How does a protein grip a surface where exposed leucines sit among acidic side chains? Leucine is favorable to bury, but a carboxylate gives up its water reluctantly unless it is offered another partner. That was the problem posed by a largely helical site on an Smr domain-containing protein from unclassified Gammaproteobacteria.

The target sequence was: MKRFQERGIECLDLHGVRHHEVEEVVLDFCLSQQNFIPLKIICGNSKKMIDLCEKSLNNSEITYQMQRYGIILITKI

The binder, a nanobody numbered sequentially along its chain rather than by an antibody scheme, began as: QVQLVESGGALVQPGGSLRLSCAASGFITGAYLMRWYRQAPGKEREWVAGMIVQNNIKSYEDSVKGRFTISRDDARNTVYLQMNSLKPEDTAVYYCNVKLGTKYWGQGTQVTVSS

The predicted pose of the binder on its target:
Amino acid sequence: MKRFQERGIECLDLHGVRHHEVEEVVLDFCLSQQNFIPLKIICGNSKKMIDLCEKSLNNSEITYQMQRYGIILITKI
Amino acid sequence: QVQLVESGGALVQPGGSLRLSCAASGFITGAYLMRWYRQAPGKEREWVAGMIVQNNIKSYEDSVKGRFTISRDDARNTVYLQMNSLKPEDTAVYYCNVKLGTKYWGQGTQVTVSS
């Protein structure tokens, strides 16, 4: 995975992250960067990756919206 | 309904240590997220440390990394914040926050670091 900043927004790119690692990677990003909401998570075009990311966020009741297919914006933690 | 009570805030000298406690009424075994916030006079409340319970993931705001440690004791239904190497900049009211379906807040405990 890659973490980077784009125009003041903290971003997490899940490309190359293994499916069993997604929950930990996503939640660690959200928790560690919560002072800088909104945050962006890039899942790509994989339905499986998107589903895993959304499941992780829902299980922790983190508020998000899909900006477009595969791009998730974290709005409240 | 969960009620949270913070304790352990005190006046300490720079370099000192304190342990804050956040005791919950009832069981918080279903909680997802446990956090500490602080608010200095004239400033907005800021997140300091957090813990995602299911994954045992702990994280800290940059200015407290290496000095503060969040932990939980399920048997005592209590969340702790161990604060070491305290600085005057750490002076604030510290609040416990727990997410269990909804967010619960304590009333805060005052920490003052002053020579």
């Amino acid at each position: 995975m890659k973490r980077f900043q784009e125009r003041g927004i903290e971003c997490l790119d899940l490309h190359g992250v293994r499916h069993h690692e997604v929950e930990e990677v996503v939640l660690d990003f959200c928790l560690s960067q919560q002072n800088f909401i909104p945050l962006k998570i890039i899942c790509g075009n994989s339905k499986k990756m998107i589903d895993l990311c959304e499941k992780s966020l829902n299980n922790s009741e983190i508020t998000y919206q899909m900006q477009r297919y595969g791009i998730i914006l974290i709005t409240k933690i | 309904q969960v009620q949270l009570v913070e304790s352990g805030g005190a006046l300490v000298q720079p370099g000192g240590s304190l342990r804050l406690s956040c005791a919950a009424s009832g069981f918080i075994t279903g909680a997802y997220l446990m956090r500490w916030y602080r608010q200095a006079p004239g400033k907005e409340r800021e997140w300091v440390a957090g813990m995602i319970v299911q994954n045992n993931i702990k994280s800290y705001e940059d200015s407290v990394k290496g000095r503060f440690t969040i932990s939980r004791d399920d048997a005592r239904n209590t969340v702790y914040l161990q604060m070491n190497s305290l600085k005057p900049e750490d002076t604030a009211v510290y609040y416990c926050n727990v997410k269990l379906g909804t967010k619960y807040w304590g009333q805060g405990t005052q920490v003052t670091v002053s020579s």

Every structure and every effect here came from computational prediction, with nothing measured. The starting nanobody had no reliable placement on the target. Each mutant was built from the best design so far, the parent sequence.

We began with Y32E in CDR1, predicted to bind neither more strongly nor more weakly than the start. The new glutamate lay against the target's E61, an awkward pairing of negative charges. It was not kept.

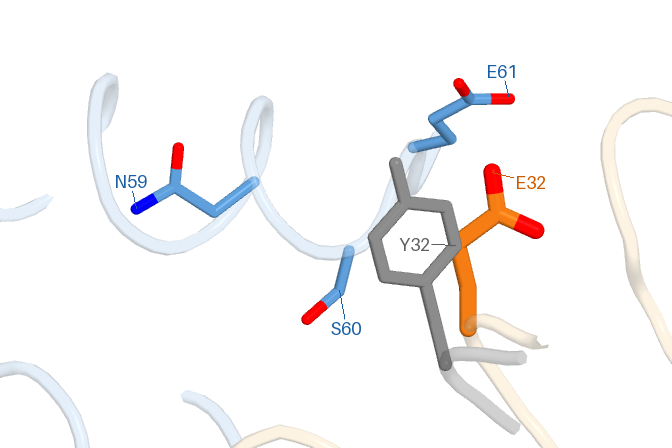
Y32E beside target N59, S60 and E61, with the old side chain gray, the new one orange and the target's residues blue. Dashes in these pictures mark polar contacts in a single prediction; the text goes by what most predictions agree on, which may be fewer bonds.

Mutant Q54R, in CDR2, behaved in the model as an improved binder. Where the glutamine had no settled position, arginine formed a salt bridge with target E23 and rested against N59. A positive partner for that acidic helix plausibly helped locate the nanobody. This became the parent sequence.

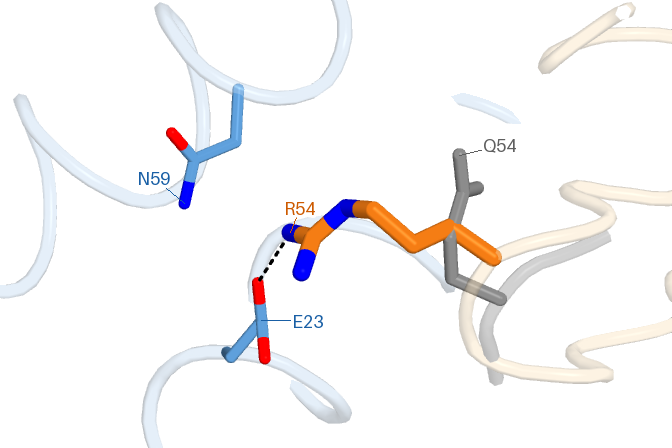
Q54R with target E23 and N59.

G50Q+R54H+K103I was predicted to leave the binder holding on far less tightly. In the parent, G50 had grazed target L31, R54 had paired with E23, and K103 in CDR3 had hydrogen-bonded to the backbone of I77. The mutant could not be placed with confidence. Added bulk or the loss of either polar contact might have been responsible, and all three substitutions were dropped.

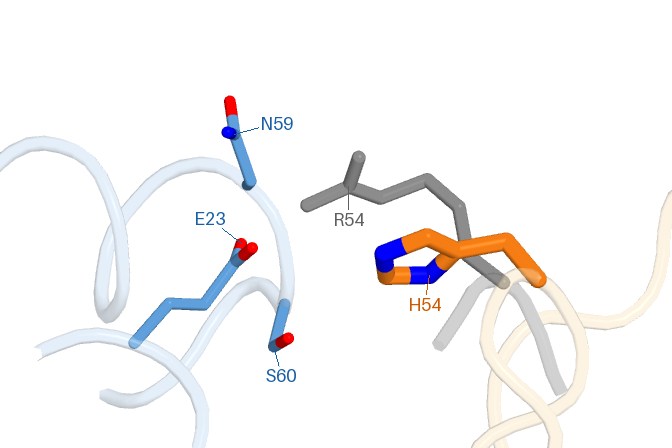
R54H, laid onto the earlier design's pose, with target E23, N59 and S60.

I57N, in CDR2, likely disfavored complex formation, according to the prediction. Isoleucine had packed against target E24 and L27, and with asparagine no dependable arrangement emerged. A polar amide was presumably a poor cover for that leucine, so isoleucine stayed.

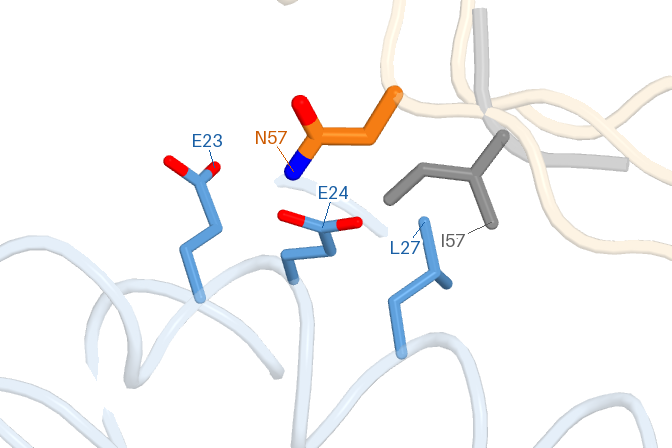
I57N with target E23, E24 and L27.

Next came I52A+I57V+K99R, and the computed outcome was an improvement. In CDR2, I52 had packed on target L27 and L31, whereas alanine only brushed L27 and S60. V57 kept the contacts with E24 and L27 and added E23. In CDR3, position 99 traded a hydrogen bond to the backbone of E61 for packing against K76, despite their like charges. Meanwhile the binder's L33 gained contact with L31, and its S59 shifted from S32 to D28. Smaller nonpolar side chains may have let the surfaces settle together, though no substitution could be credited alone. All three entered the parent sequence.

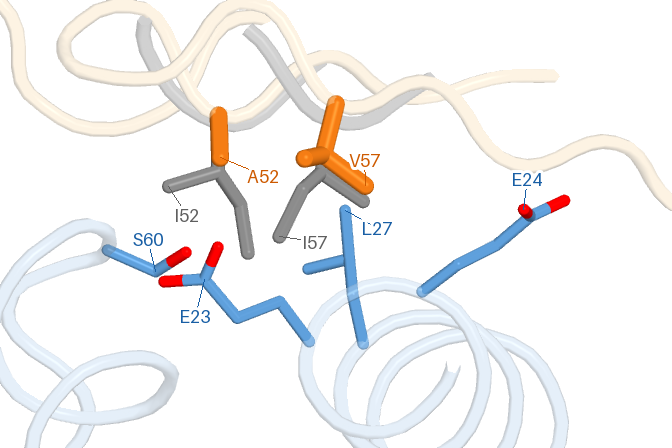
I57V and I52A with target E23, E24, L27 and S60, the old binder laid onto the new pose.

The G101S mutant, in CDR3, was modelled as neither stronger nor weaker than this parent. Glycine had just reached target E61, and serine made no lasting contact. The binder's R99 also left K76 at no apparent cost, suggesting that this contact mattered little. The parent stood.

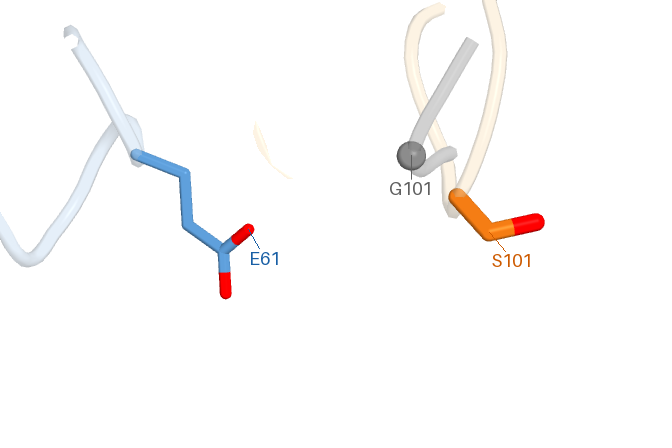
G101S with target E61.

Y32R+G101N+K103R behaved computationally as an equivalent binder. Y32 had packed on target E61, and arginine added a salt bridge there and contact with S60. N101 lost glycine's light touch on E61, while R103 turned a faint contact with I77 into a backbone hydrogen bond, but lay near the positive K76. The binder's L33 moved from L31 to I77, N55 gained packing on E23, and R99 left K76. Gains and losses may have cancelled, and nothing was carried forward.

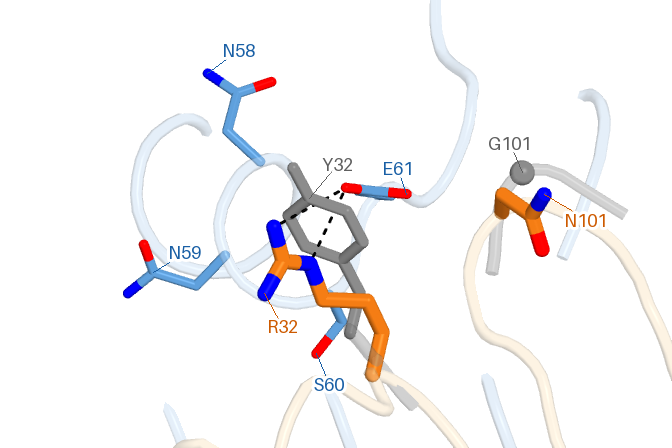
Y32R and G101N with target N58, N59, S60 and E61.

S59G, in CDR2, left the binder attached much less tightly in the prediction. The binder's serine had packed on target L27 and D28 and hydrogen-bonded to D28, while glycine merely grazed L31. New contacts from V57 to D28 and from the G101 backbone to E61 did not compensate. The small hydroxyl seemed to be a valuable partner for that aspartate, and it stayed.

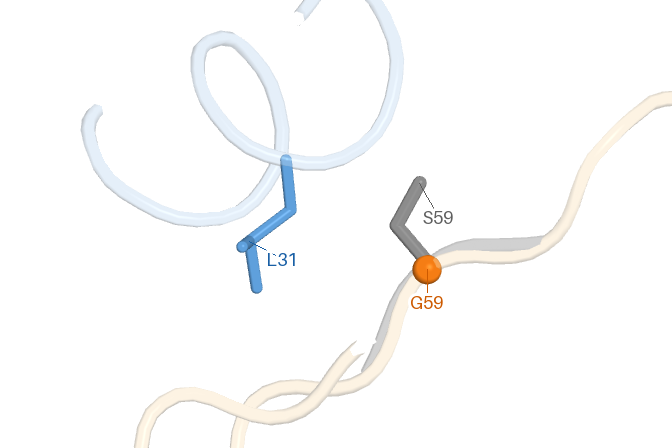
S59G with target L31, the old binder laid onto the new pose.

G50S was predicted to disfavor complex formation strongly. Glycine had sat just within reach of target L31, and with serine the nanobody had no convincing placement. Together with the earlier glutamine mutant, this suggested little room for a side chain, or a backbone that needed glycine. The parent was unchanged.

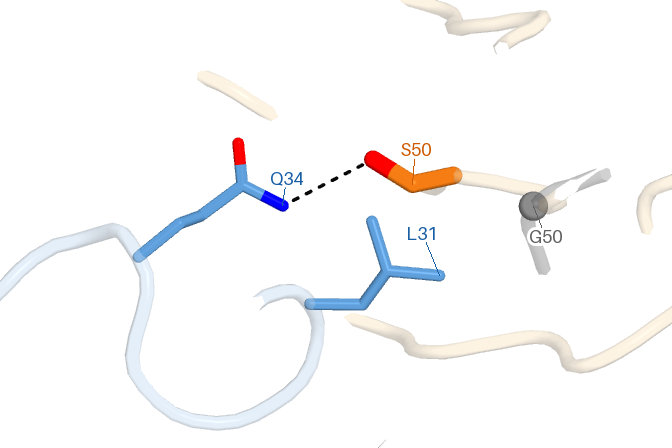
G50S with target L31 and Q34.

With R35Y, in CDR1, the computed outcome was a steep decline. Arginine had only skimmed target L31, Q34 and I77, whereas tyrosine packed on L31 and Q34. The binder also gained a hydrogen bond from Y32 to E61 and packing of N55 on E23 and L27, while R99 lost its packing on K76. These contacts did not explain so large a loss, and arginine was retained.

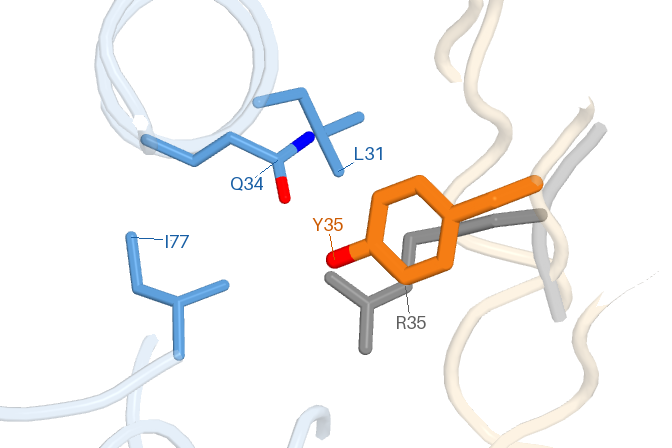
R35Y with target L31, Q34 and I77.

Y32D+A52L+N55G, built from the same parent, was the weaker predicted binder. Aspartate replaced tyrosine's packing on target E61 with a meeting of like charges. Leucine filled out position 52 against L27, L31 and S60, but glycine at 55 gave up a hydrogen bond to E23 and packing on N59, only brushing L27. Among other shifts, the binder's L33 left L31 and its S59 slid from D28 back to S32, undoing changes seen when position 52 shrank. Any of the three could have contributed, and none was kept.

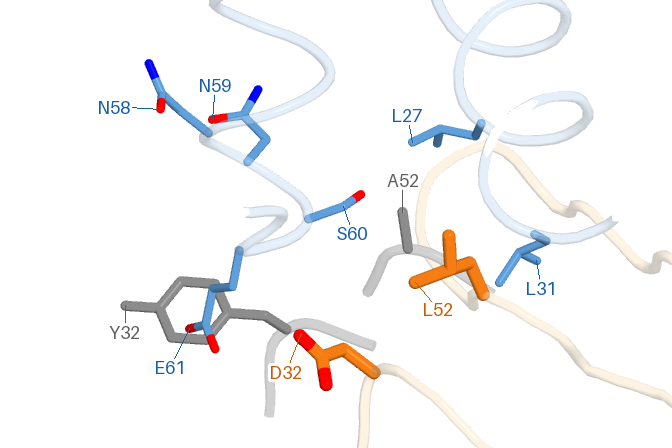
A52L and Y32D with target L27, L31, N58, N59, S60 and E61.

S59Y behaved in the model as a severely compromised binder. Serine's fit against target L27 and D28 gave way to no trustworthy arrangement at all. Tyrosine also has a hydroxyl, but carries it on a large ring that probably could not fit. Serine remained.

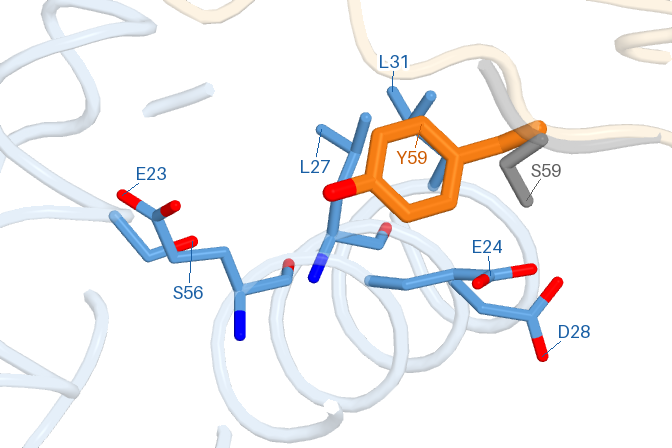
S59Y, laid onto the earlier design's pose, with target E23, E24, L27, D28, L31 and S56.

N55L+S59Q+R99H was expected to leave the binder holding far less tightly. It replaced the side chains that had hydrogen-bonded to target E23 and D28, along with the arginine beside K76, and the complex became too uncertain to interpret. The other results at position 59 made glutamine a suspect, without isolating it. The set was discarded.

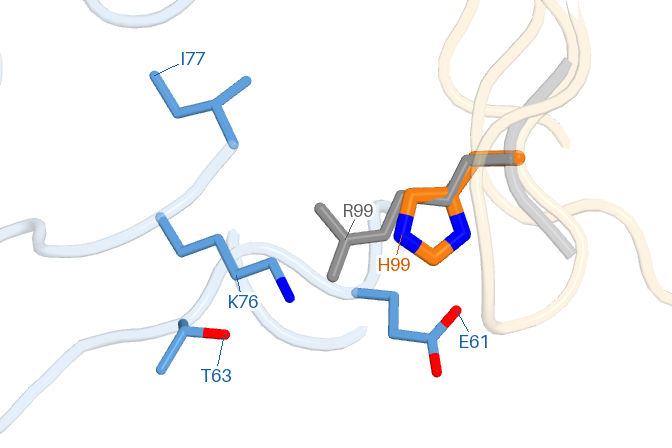
R99H, laid onto the earlier design's pose, with target E61, T63, K76 and I77.

R99V likely disfavored binding in the computed complex. Arginine had reached target K76, while valine scarcely touched E61. Since earlier mutants had lost the K76 contact without a net penalty, arginine's length and hydrogen-bonding ability may have mattered more than that particular partner. It stayed.

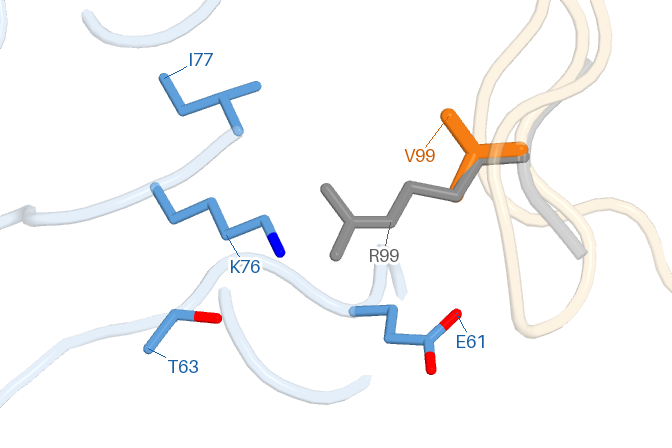
R99V with target E61, T63, K76 and I77.

The substitution A31S was made in CDR1, and predicted binding improved. Alanine had made no steady contact, whereas serine packed against target N59. A small polar group plausibly suited that amide, although no hydrogen bond was seen. This mutant became the parent sequence.

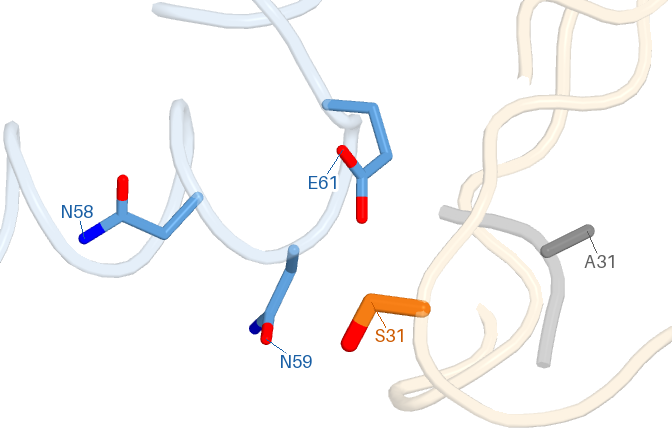
A31S with target N58, N59 and E61, the old binder laid onto the new pose.

The M34L mutant, also in CDR1, was modelled as the weaker binder. Neither side chain held a contact with the target. Yet the binder's S31 lost target N59, which R54 picked up, and both L33 and the binder's S59 lost L27. The effect was presumably indirect, through the packing that supports the loop. Methionine was kept.

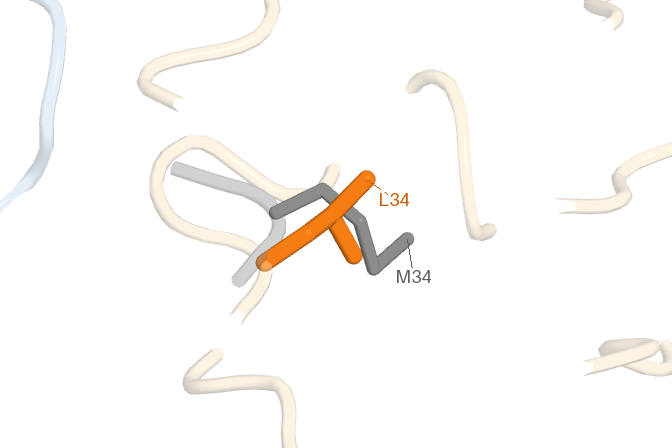
M34L, with no target residue close enough to be drawn.

The best design therefore carried A31S+I52A+Q54R+I57V+K99R. It was predicted to bind far better than the start, with a moderately confident interface.

Its sequence was: QVQLVESGGALVQPGGSLRLSCAASGFITGSYLMRWYRQAPGKEREWVAGMAVRNNVKSYEDSVKGRFTISRDDARNTVYLQMNSLKPEDTAVYYCNVRLGTKYWGQGTQVTVSS

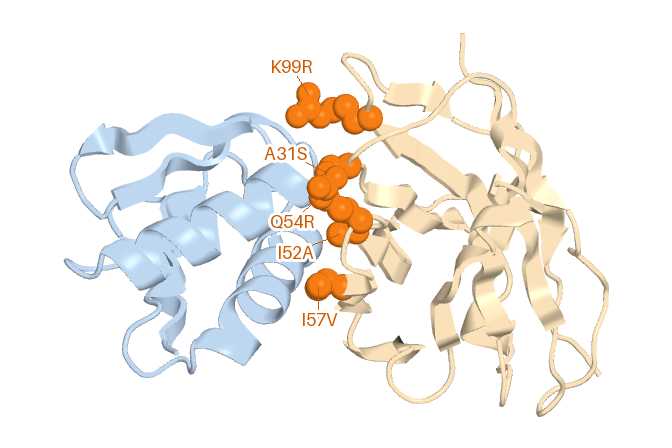
The final complex, with the target pale blue, the binder pale orange and side chains that differ from the start as orange spheres.

So what did this target want? The predictions favored nonpolar cover for its L27 and L31, supplied by the binder's L33, V57 and framework W47, with polar partners around it. The binder's N55 hydrogen-bonded to E23, S59 to D28 and Y37 to Q34, while S31 rested on target N59. Long basic side chains served the other edge: R99 bonded to T63 and the E61 backbone, and R35 and K103 to the I77 backbone. Arginine at 54 helped early, although its salt bridge was not a steady feature of the final interface.

The predictions also favored keeping glycine at 50, serine at 59 and methionine at 34 and, less certainly, a small residue at 52. They argued against a polar amide at 57, an aromatic ring at 35 or 59 and a short nonpolar side chain at 99, and they showed no benefit from an acid facing the target's E61.